# Side-chain replacements in a minibinder against an Aquibium type III secretion system chaperone

Target, the Aquibium type III secretion system chaperone: MDAGQTIRTLATKLGLSDTAFDADGRLTIELGRGAVLYAARLDDHVVEWSVPLPDIDFADPAMMWVMLEANLLGSGTGAGRLAVDGDHAAFFCERWVVRGMDEKETERRFDEMAAVAAYWLGEGADLLMEKAEQRRLRGARDAAPPAAGEEMLVMRA

Starting minibinder: MYEGLVKNVEKAHKRSKDVLEENPELARQNQALMAEFFAAVANAPDGSEEDHKKVMKNFKKVRKFMRENLGTPASIAAAVAAGRR

Predicted complex (target, then binder):
């Protein structure tokens, strides 16, 4: 299938009418209660999916490190990745090469992607926030000045 | 201490304003969970491992309640499942 056929297949499966890429090759799918899924047609056979992660909305160094570590393990992101834009908004992203995909494979891949995105919208976001806070606390302890007596003794050595 | 977690809980609460105004029982439950979280933060000035565990337990508890009852992020899987039927 090409990118347009891929979207039509998923729109039919999800019960969505009038769902297609706009003139700029972009599509927004609202899934209720504020959940949003973006699709971008990068070319006729490549679709980039993006899911905003509103619970991960600050991008300090600790959070950046934790997000990079989550990407390295791979199992937490499936076939996709965690990403941050220029405004420090966090996303789960997945790129599809749709050439040769049939309707059944397309639906299966979408279900798998949705499950991973749901994890990062919930428990995954909590885990990242916990790990980032642990790094901040460790960094604050390591940056604390030594006790005044210790500092003076070190300087004399 | 825990400024990032506090900001997260406060922002999620603000996003839920309309749901909470329409659902007084959910508002009571949410307030109780937020109070427990803020109390855990206030009692953890030194950031001991035991205090950290208590803060994280209460953080996860209030955020789980918000996702299950007030928020939207967990709905993608449900929406996909509904579409398959």
């Amino acid at each position: 299938m090409d990118a347009g056929q891929t979207i039509r297949t998923l729109a039919t499966k999800l019960g969505l009418s009038d769902t297609a890429f706009d003139a700029d090759g972009r599509l927004t799918i609202e899934l209720g209660r504020g959940a949003v899924l973006y699709a971008a047609r990068l070319d006729d056979h490549v679709v980039e999916w993006s899911v905003p992660l509103p619970d991960i909305d600050f991008a300090d160094p600790a959070m950046m490190w934790v997000m990079l570590e989550a990407n390295l393990l791979g199992s937490g992101t499936g076939a996709g990745r965690l990403a941050v834009d220029g405004d420090h908004a966090a996303f789960f992203c997945e790129r599809w090469v749709v050439r040769g995909m049939d309707e059944k494979e397309t639906e299966r891949r979408f279900d798998e992607m949705a499950a991973v995105a749901a994890y990062w919208l919930g428990e995954g976001a909590d885990l990242l926030m916990e790990k980032a806070e642990q790094r901040r606390l460790r960094g604050a302890r390591d940056a604390a000045p030594p006790a005044a007596g210790e500092e003076m003794l070190v300087m004399r050595a | 201490m825990y400024e990032g977690l506090v900001k997260n809980v406060e922002k999620a609460h603000k996003r839920s304003k309309d749901v909470l105004e329409e659902n007084p029982e959910l508002a009571r439950q949410n307030q109780a969970l937020m109070a427990e979280f803020f109390a855990a933060v206030a009692n953890a000035p030194d950031g001991s491992e035991e205090d950290h565990k208590k803060v994280m337990k209460n953080f996860k508890k209030v955020r789980k309640f918000m996702r299950e009852n007030l928020g939207t992020p967990a709905s993608i899987a449900a929406a996909v499942a509904a579409g398959r039927r």

All structures here were modelled, and every effect on binding is a prediction rather than a measurement.

## T72S/A77E

The starting minibinder served as the parent sequence, the best design so far against which a mutant was judged. Its loop residue T72 grazed target R33, while A77 in helix 4 had no stable contact. Predicted affinity was about the same for T72S/A77E, and the parent was kept. The mutant could not be placed reliably on the target, so its contacts remained uncertain.

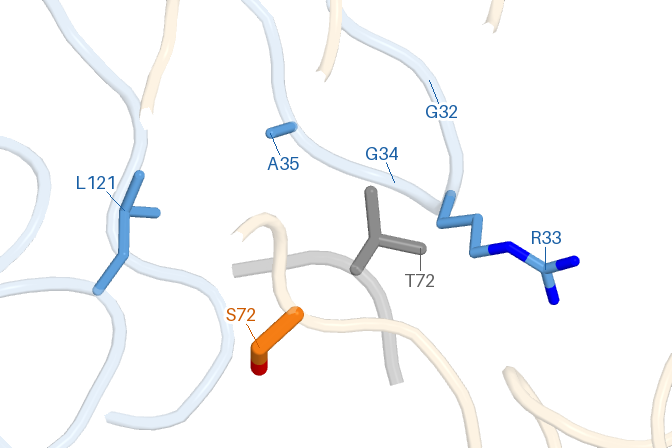
T72S near target G32, R33, G34, A35 and L121, with the old side chain gray, the new one orange and target residues blue. These views use one predicted model apiece and draw its polar contacts as dashes; the discussion ignores those that don't recur across predictions.

## K11Q/R63D

Binder K11 in helix 1 and R63 in helix 3 formed salt bridges with target D57 and D55, respectively. The modelled interaction got weaker with K11Q/R63D, and no dependable pose emerged. Removing one positive charge and reversing another probably suited this acidic loop poorly, although the two effects could not be separated.

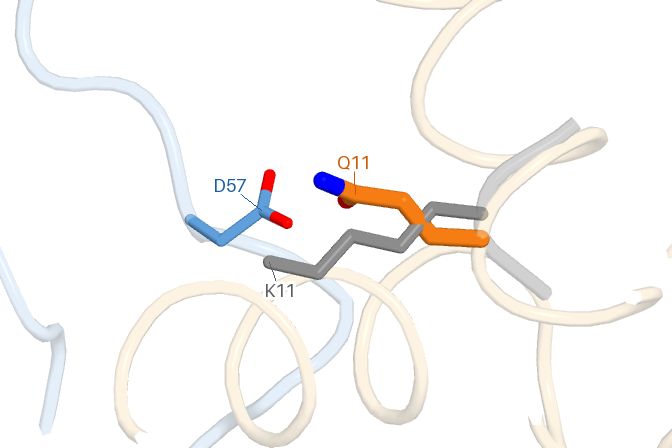
K11Q and target D57, with the mutant laid onto the parent's pose.

## H52F

H52, in binder helix 3, rested against target Q134 and L137. H52F was predicted to impair binding. Phenylalanine keeps a ring but gives up histidine's ability to form hydrogen bonds; with the mutant's placement uncertain, the contacts offered no explanation.

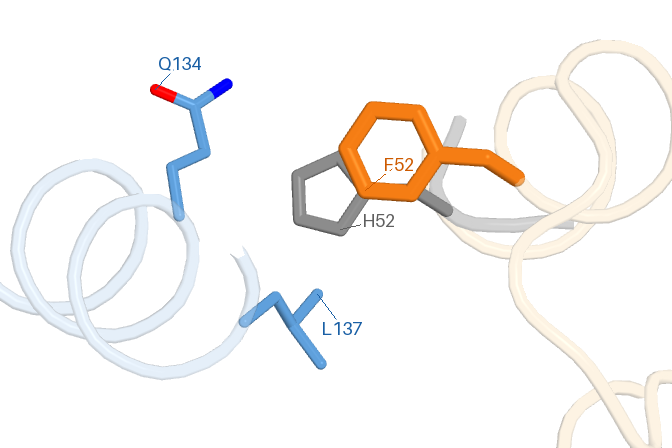
H52F beside target Q134 and L137, superimposed on the parent's pose.

## M1L/M56L

The binder's terminal M1 touched target L137, and M56 in helix 3 lay against target E130. M1L/M56L came out behind in the prediction and had no well-defined binding position. Both side chains stayed hydrophobic, so the shorter, branched shape of leucine may have fitted less well at one site or both.

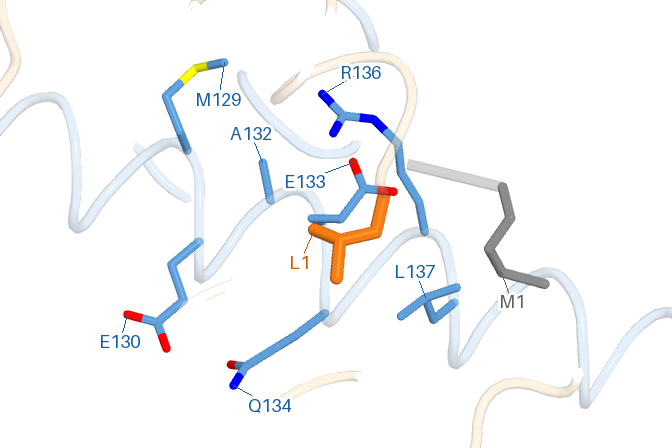
M1L near target M129, E130, E133 and L137, overlaid on the parent's pose.

## Y2Q/K60R

Binder Y2, in the opening loop, lay against target E133 and L137 and hydrogen-bonded to E133 through its backbone. K60 in helix 3 formed a salt bridge with target E130. The calculation disfavored Y2Q/K60R and left its pose unresolved. Because arginine preserved the charge, losing the aromatic ring was a plausible cause, but neither replacement was tested alone.

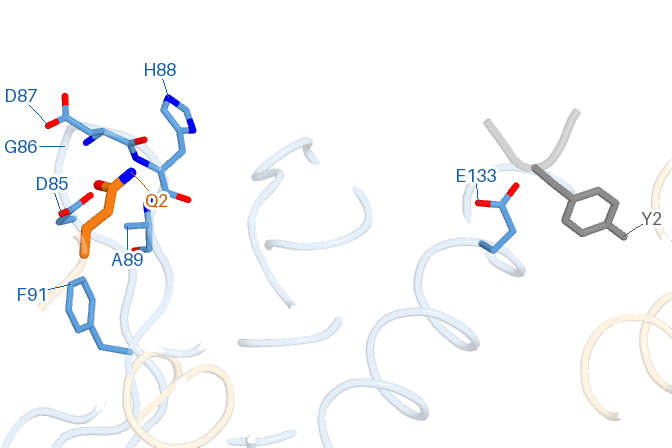
Y2Q with target D85, H88, F91 and E133, the mutant laid onto the parent's pose.

## Y2K/R15A

This mutant changed binder Y2, beside target E133 and L137, together with R15 in helix 1, which paired with target D55. Predicted affinity was lower for Y2K/R15A, and its contacts could not be assigned. Lysine might in principle pair with E133, but any such benefit apparently failed to offset losing the ring and the arginine.

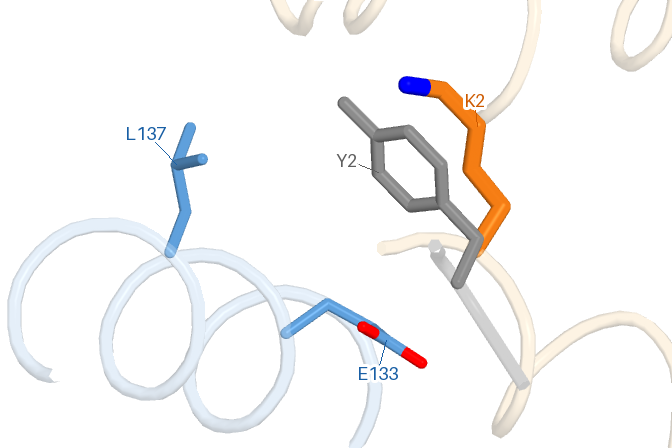
Y2K near target E133 and L137.

## Y2F/L5D

Next to binder Y2, L5 in helix 1 contacted target M129 and E133. Y2F/L5D weakened the modelled interaction and gave no trustworthy pose. Phenylalanine retained the ring, which made L5D the likelier culprit: it put a negative charge where a hydrophobic side chain had met a methionine and a glutamate.

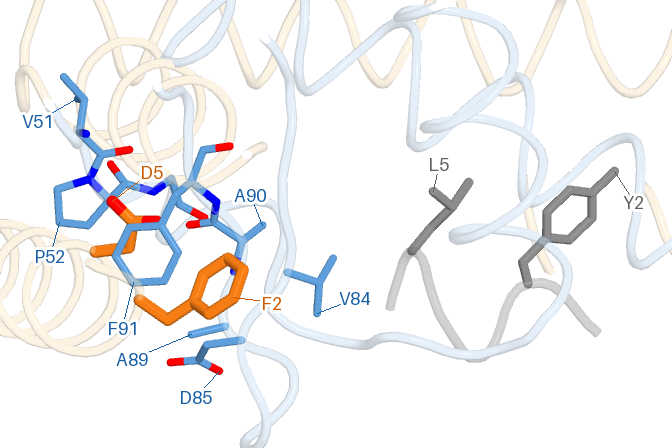
Y2F/L5D with target V51, L53, V84 and F91, superimposed on the parent's pose.

## I76Q

I76, in binder helix 4, made hydrophobic contacts with target L31 and A114. I76Q was strongly favored by the calculation and became the parent sequence.

The glutamine lay against target L31 and G32 and hydrogen-bonded to the backbone of L31. The binder also shifted, giving its R63 a salt bridge with target D126 and bringing its R67 against target E123. An amide can satisfy exposed backbone groups at a strand's edge, as isoleucine cannot, and this may have helped seat the binder.

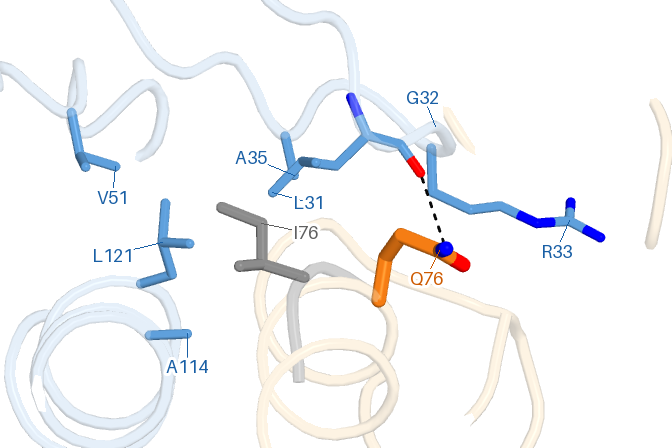
I76Q among target L31, G32, A35, A114 and L121.

## A77E/R85Q

In the new parent, binder A77 sat against target A118, and the terminal R85 lightly brushed target L14. A77E/R85Q came out far behind in the prediction, with no reliable placement. An earlier mutant had carried A77E with little effect, but position 77 then lacked a steady contact. A large, charged side chain may now have crowded A118, though R85Q could also have contributed.

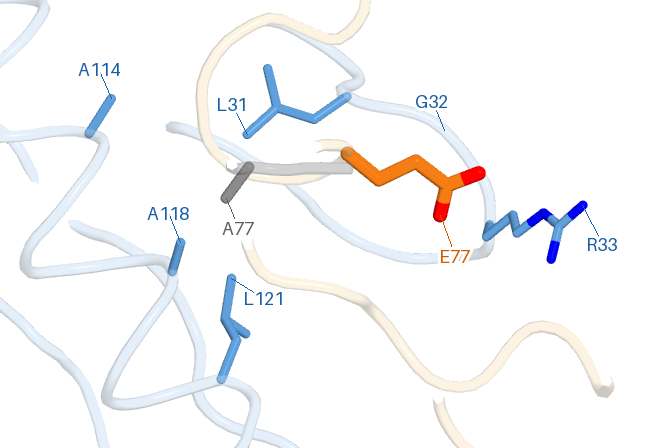
A77E near target L31, A114, A118 and L121.

## R63L

Binder R63 now formed salt bridges with both target D55 and D126. R63L was predicted to impair binding severely, and the model settled on no clear pose. This single replacement suggested that a long, positive side chain was needed between the aspartates, whose charges leucine could not balance.

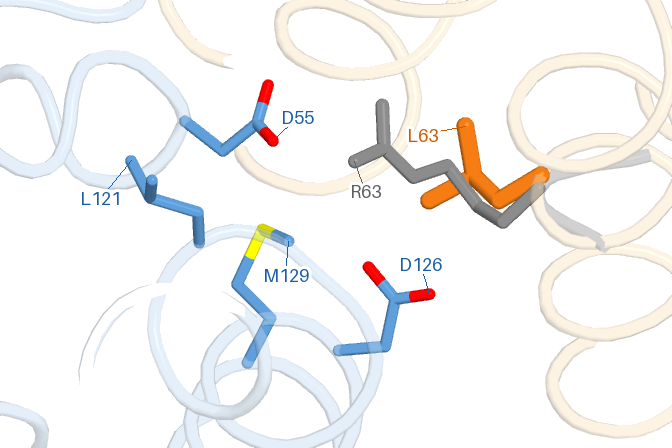
R63L with target D55, L121, D126 and M129, overlaid on the parent's pose.

## A74V/Q76L

In binder helix 4, A74 touched target L121, while Q76 held its hydrogen bond to the backbone of target L31. Predicted affinity was much lower for A74V/Q76L, whose position on the target was uncertain. Leucine could not supply that bond, and valine is bulkier and less suited to a helix than alanine. Either might have been responsible.

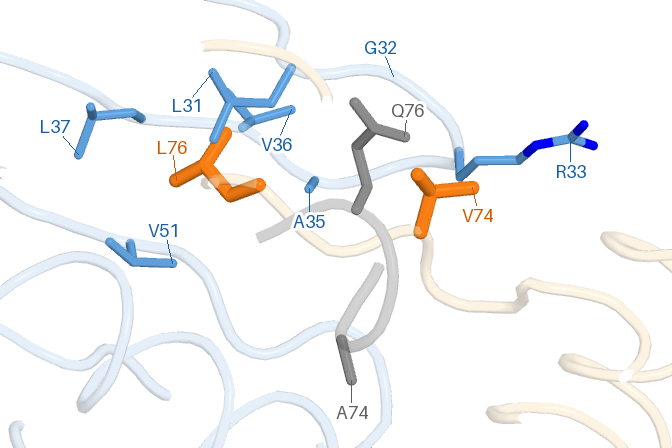
Q76L of the A74V/Q76L mutant near target L31, G32, A35 and V51, laid onto the parent's pose.

## Q76Y

Here binder Q76, beside target L31 and G32, was changed alone. The modelled interaction got much weaker with Q76Y.

Tyrosine reached target L31, V51, A117 and L121 and hydrogen-bonded to the backbone of V36. The binder moved, however: its A79 met target L31, while R63 lost target D126 and R67 lost its close contact with target E123. The large ring probably fitted only by displacing the binder, so new local contacts did not mean a better interface overall.

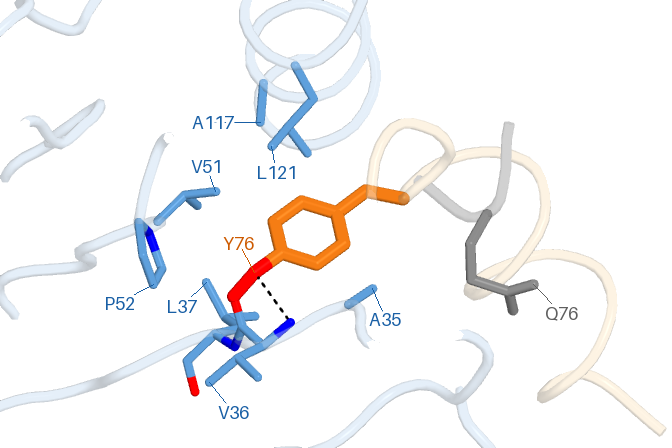
Q76Y among target V36, V51, A117 and L121.

## H52F/Q76T

Binder H52 lay against target E133, Q134 and L137, and Q76 against target L31 and G32. H52F/Q76T came out far ahead in the prediction and became the parent sequence.

F52 kept the histidine's contacts and added target E130. T76 touched target L31, G32 and A35, without the glutamine's hydrogen bond. Binder R63 lost target D126, and R67 lost a salt bridge to target E123, so closer shape matching at the replaced sites may have outweighed these losses. H52F alone had been disfavored in the starting design; either it worked differently in this setting or Q76T supplied the gain.

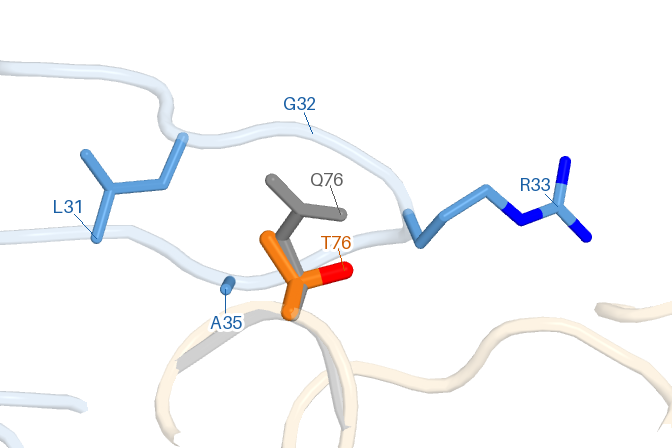
Q76T beside target L31, G32, R33 and A35.

## K60Q

Binder K60 still formed its salt bridge with target E130. K60Q was strongly disfavored by the calculation. Glutamine did hydrogen-bond to E130, which suggested that a neutral polar contact was a poor substitute for the charge pair.

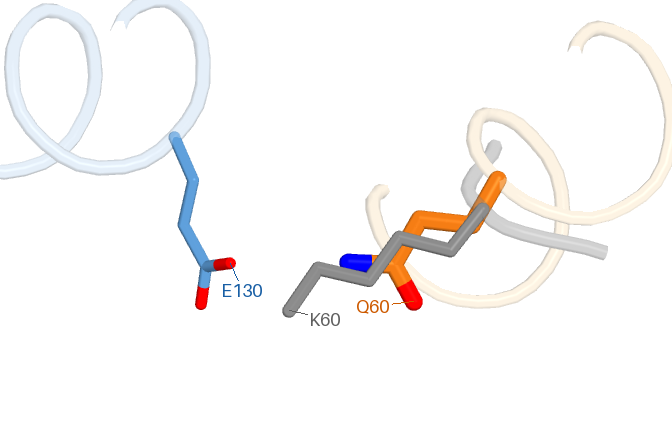
K60Q and target E130.

## M56F/A81I

Binder M56 lay against target E130, and A81 in helix 4 against target A114 and A115. M56F/A81I was predicted to impair binding greatly.

F56 touched target D126 as well as E130, whereas I81 kept only A114. Binder N8 gained a hydrogen bond to target D55 and P73 met target P54, but the K60 salt bridge to target E130 disappeared, as did the contact of binder V80 with target F110. The added bulk probably disturbed neighboring interactions, including the charge pair probed by K60Q.

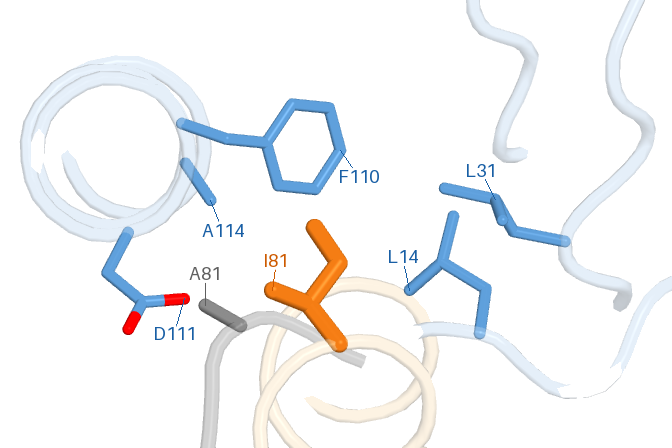
A81I near target L14, L31, F110 and A114, with the parent laid onto the mutant's pose.

## G4R/K11R

In binder helix 1, G4 had no consistent target contact, and K11 paired with target D57. Predicted affinity was higher for G4R/K11R, which became the parent sequence.

R4 formed a salt bridge with target D60 and lay against target R136, despite their like charges. R11 kept the D57 salt bridge and added close contact with that residue. Binder N8 gained a hydrogen bond to target D55, while M1 left target L137. Better pairing with the acidic loop was the likely reason, though neither arginine could be credited alone.

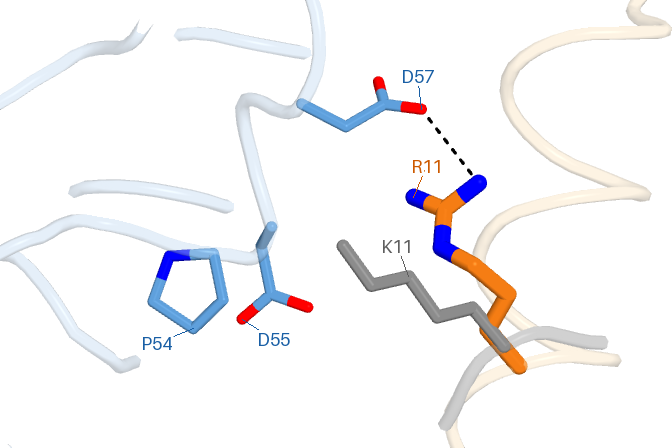
K11R beside target P54, D55 and D57.

## R4T/L70K

Binder R4 paired with target D60 beside target R136, and the loop residue L70 only skimmed target R33. With R4T/L70K, the modelled interaction got far weaker.

T4 still touched R136 but lost D60, and K70 remained marginal to R33. The binder shifted, bringing its M1, R67 and T76 to target L137, D55 and A118, respectively. Its N8 and R15 lost hydrogen bonds to target D55 and R33, and R11 fitted less closely against D57. Losing the D60 pair may have loosened helix 1, although a lysine near R33 could also have been unfavorable.

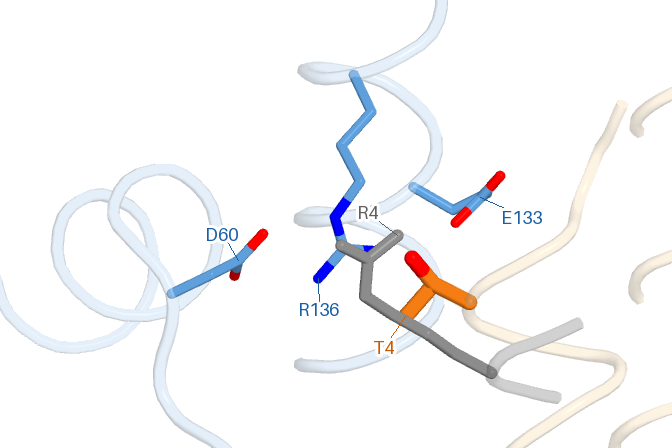
R4T near target D60, E133 and R136.

## R4H/T76I

This mutant changed binder R4, the partner of target D60, and T76, which nestled against target L31, G32 and A35. The calculation strongly disfavored R4H/T76I and produced no dependable pose. Histidine is shorter than arginine and mostly uncharged, while isoleucine restored the starting residue that glutamine had outperformed. Both changes plausibly contributed.

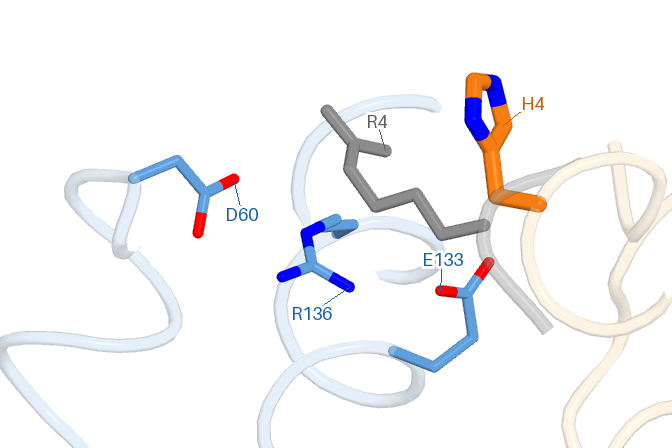
R4H with target D60, E133 and R136, superimposed on the parent's pose.

## The resulting design

The best design carried G4R/K11R/H52F/I76T. Its predicted affinity was far higher than that of the starting minibinder, and its interface was modelled with confidence.

Final minibinder: MYERLVKNVERAHKRSKDVLEENPELARQNQALMAEFFAAVANAPDGSEEDFKKVMKNFKKVRKFMRENLGTPASTAAAVAAGRR

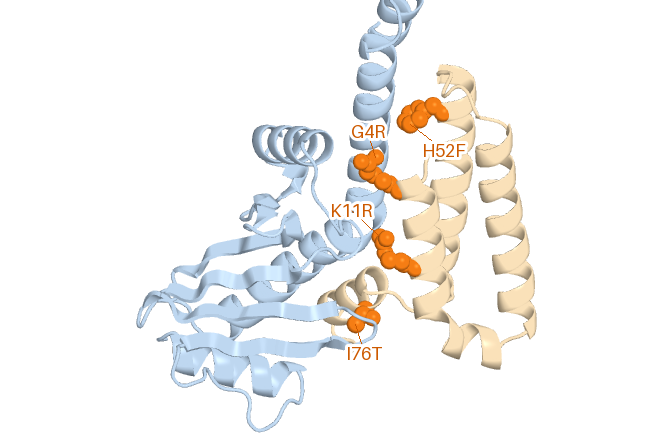
The whole final complex, with the target pale blue, the binder pale orange and side chains that differ from the start as orange spheres.

## What the target wants from a binder

The predictions favored long, positive side chains facing the target's acidic residues. The clearest evidence came from binder K60, opposite E130, and R63, which in the final model again bridged D55 and D126. Binder R4 and R11, favored as a pair, met target D60 and D57, and R67 also paired with D126. Charges ran the other way at the margins, where binder D18 and E49 met target R33 and R138, though these were never varied.

Along the target helix bearing M129, E133 and L137, the final model placed aromatic or hydrophobic side chains at binder positions 2, 52, 56 and 59. The preference for F52 depended on the accompanying sequence.

At target L31 and G32, the predictions favored a modestly sized polar residue at binder position 76: glutamine or, together with F52, threonine. Nearby, binder A74, A77 and A81 fitted against target L121, A118 and A114/A115, and V80 against L31 and F110.

The predictions argued against removing the charge at binder position 60 or 63, or placing tyrosine or a large aliphatic residue at 76. Less certainly, because the evidence came from paired replacements, they also argued against shortening R4, putting an acid at position 5, or enlarging the contacting alanines of helix 4.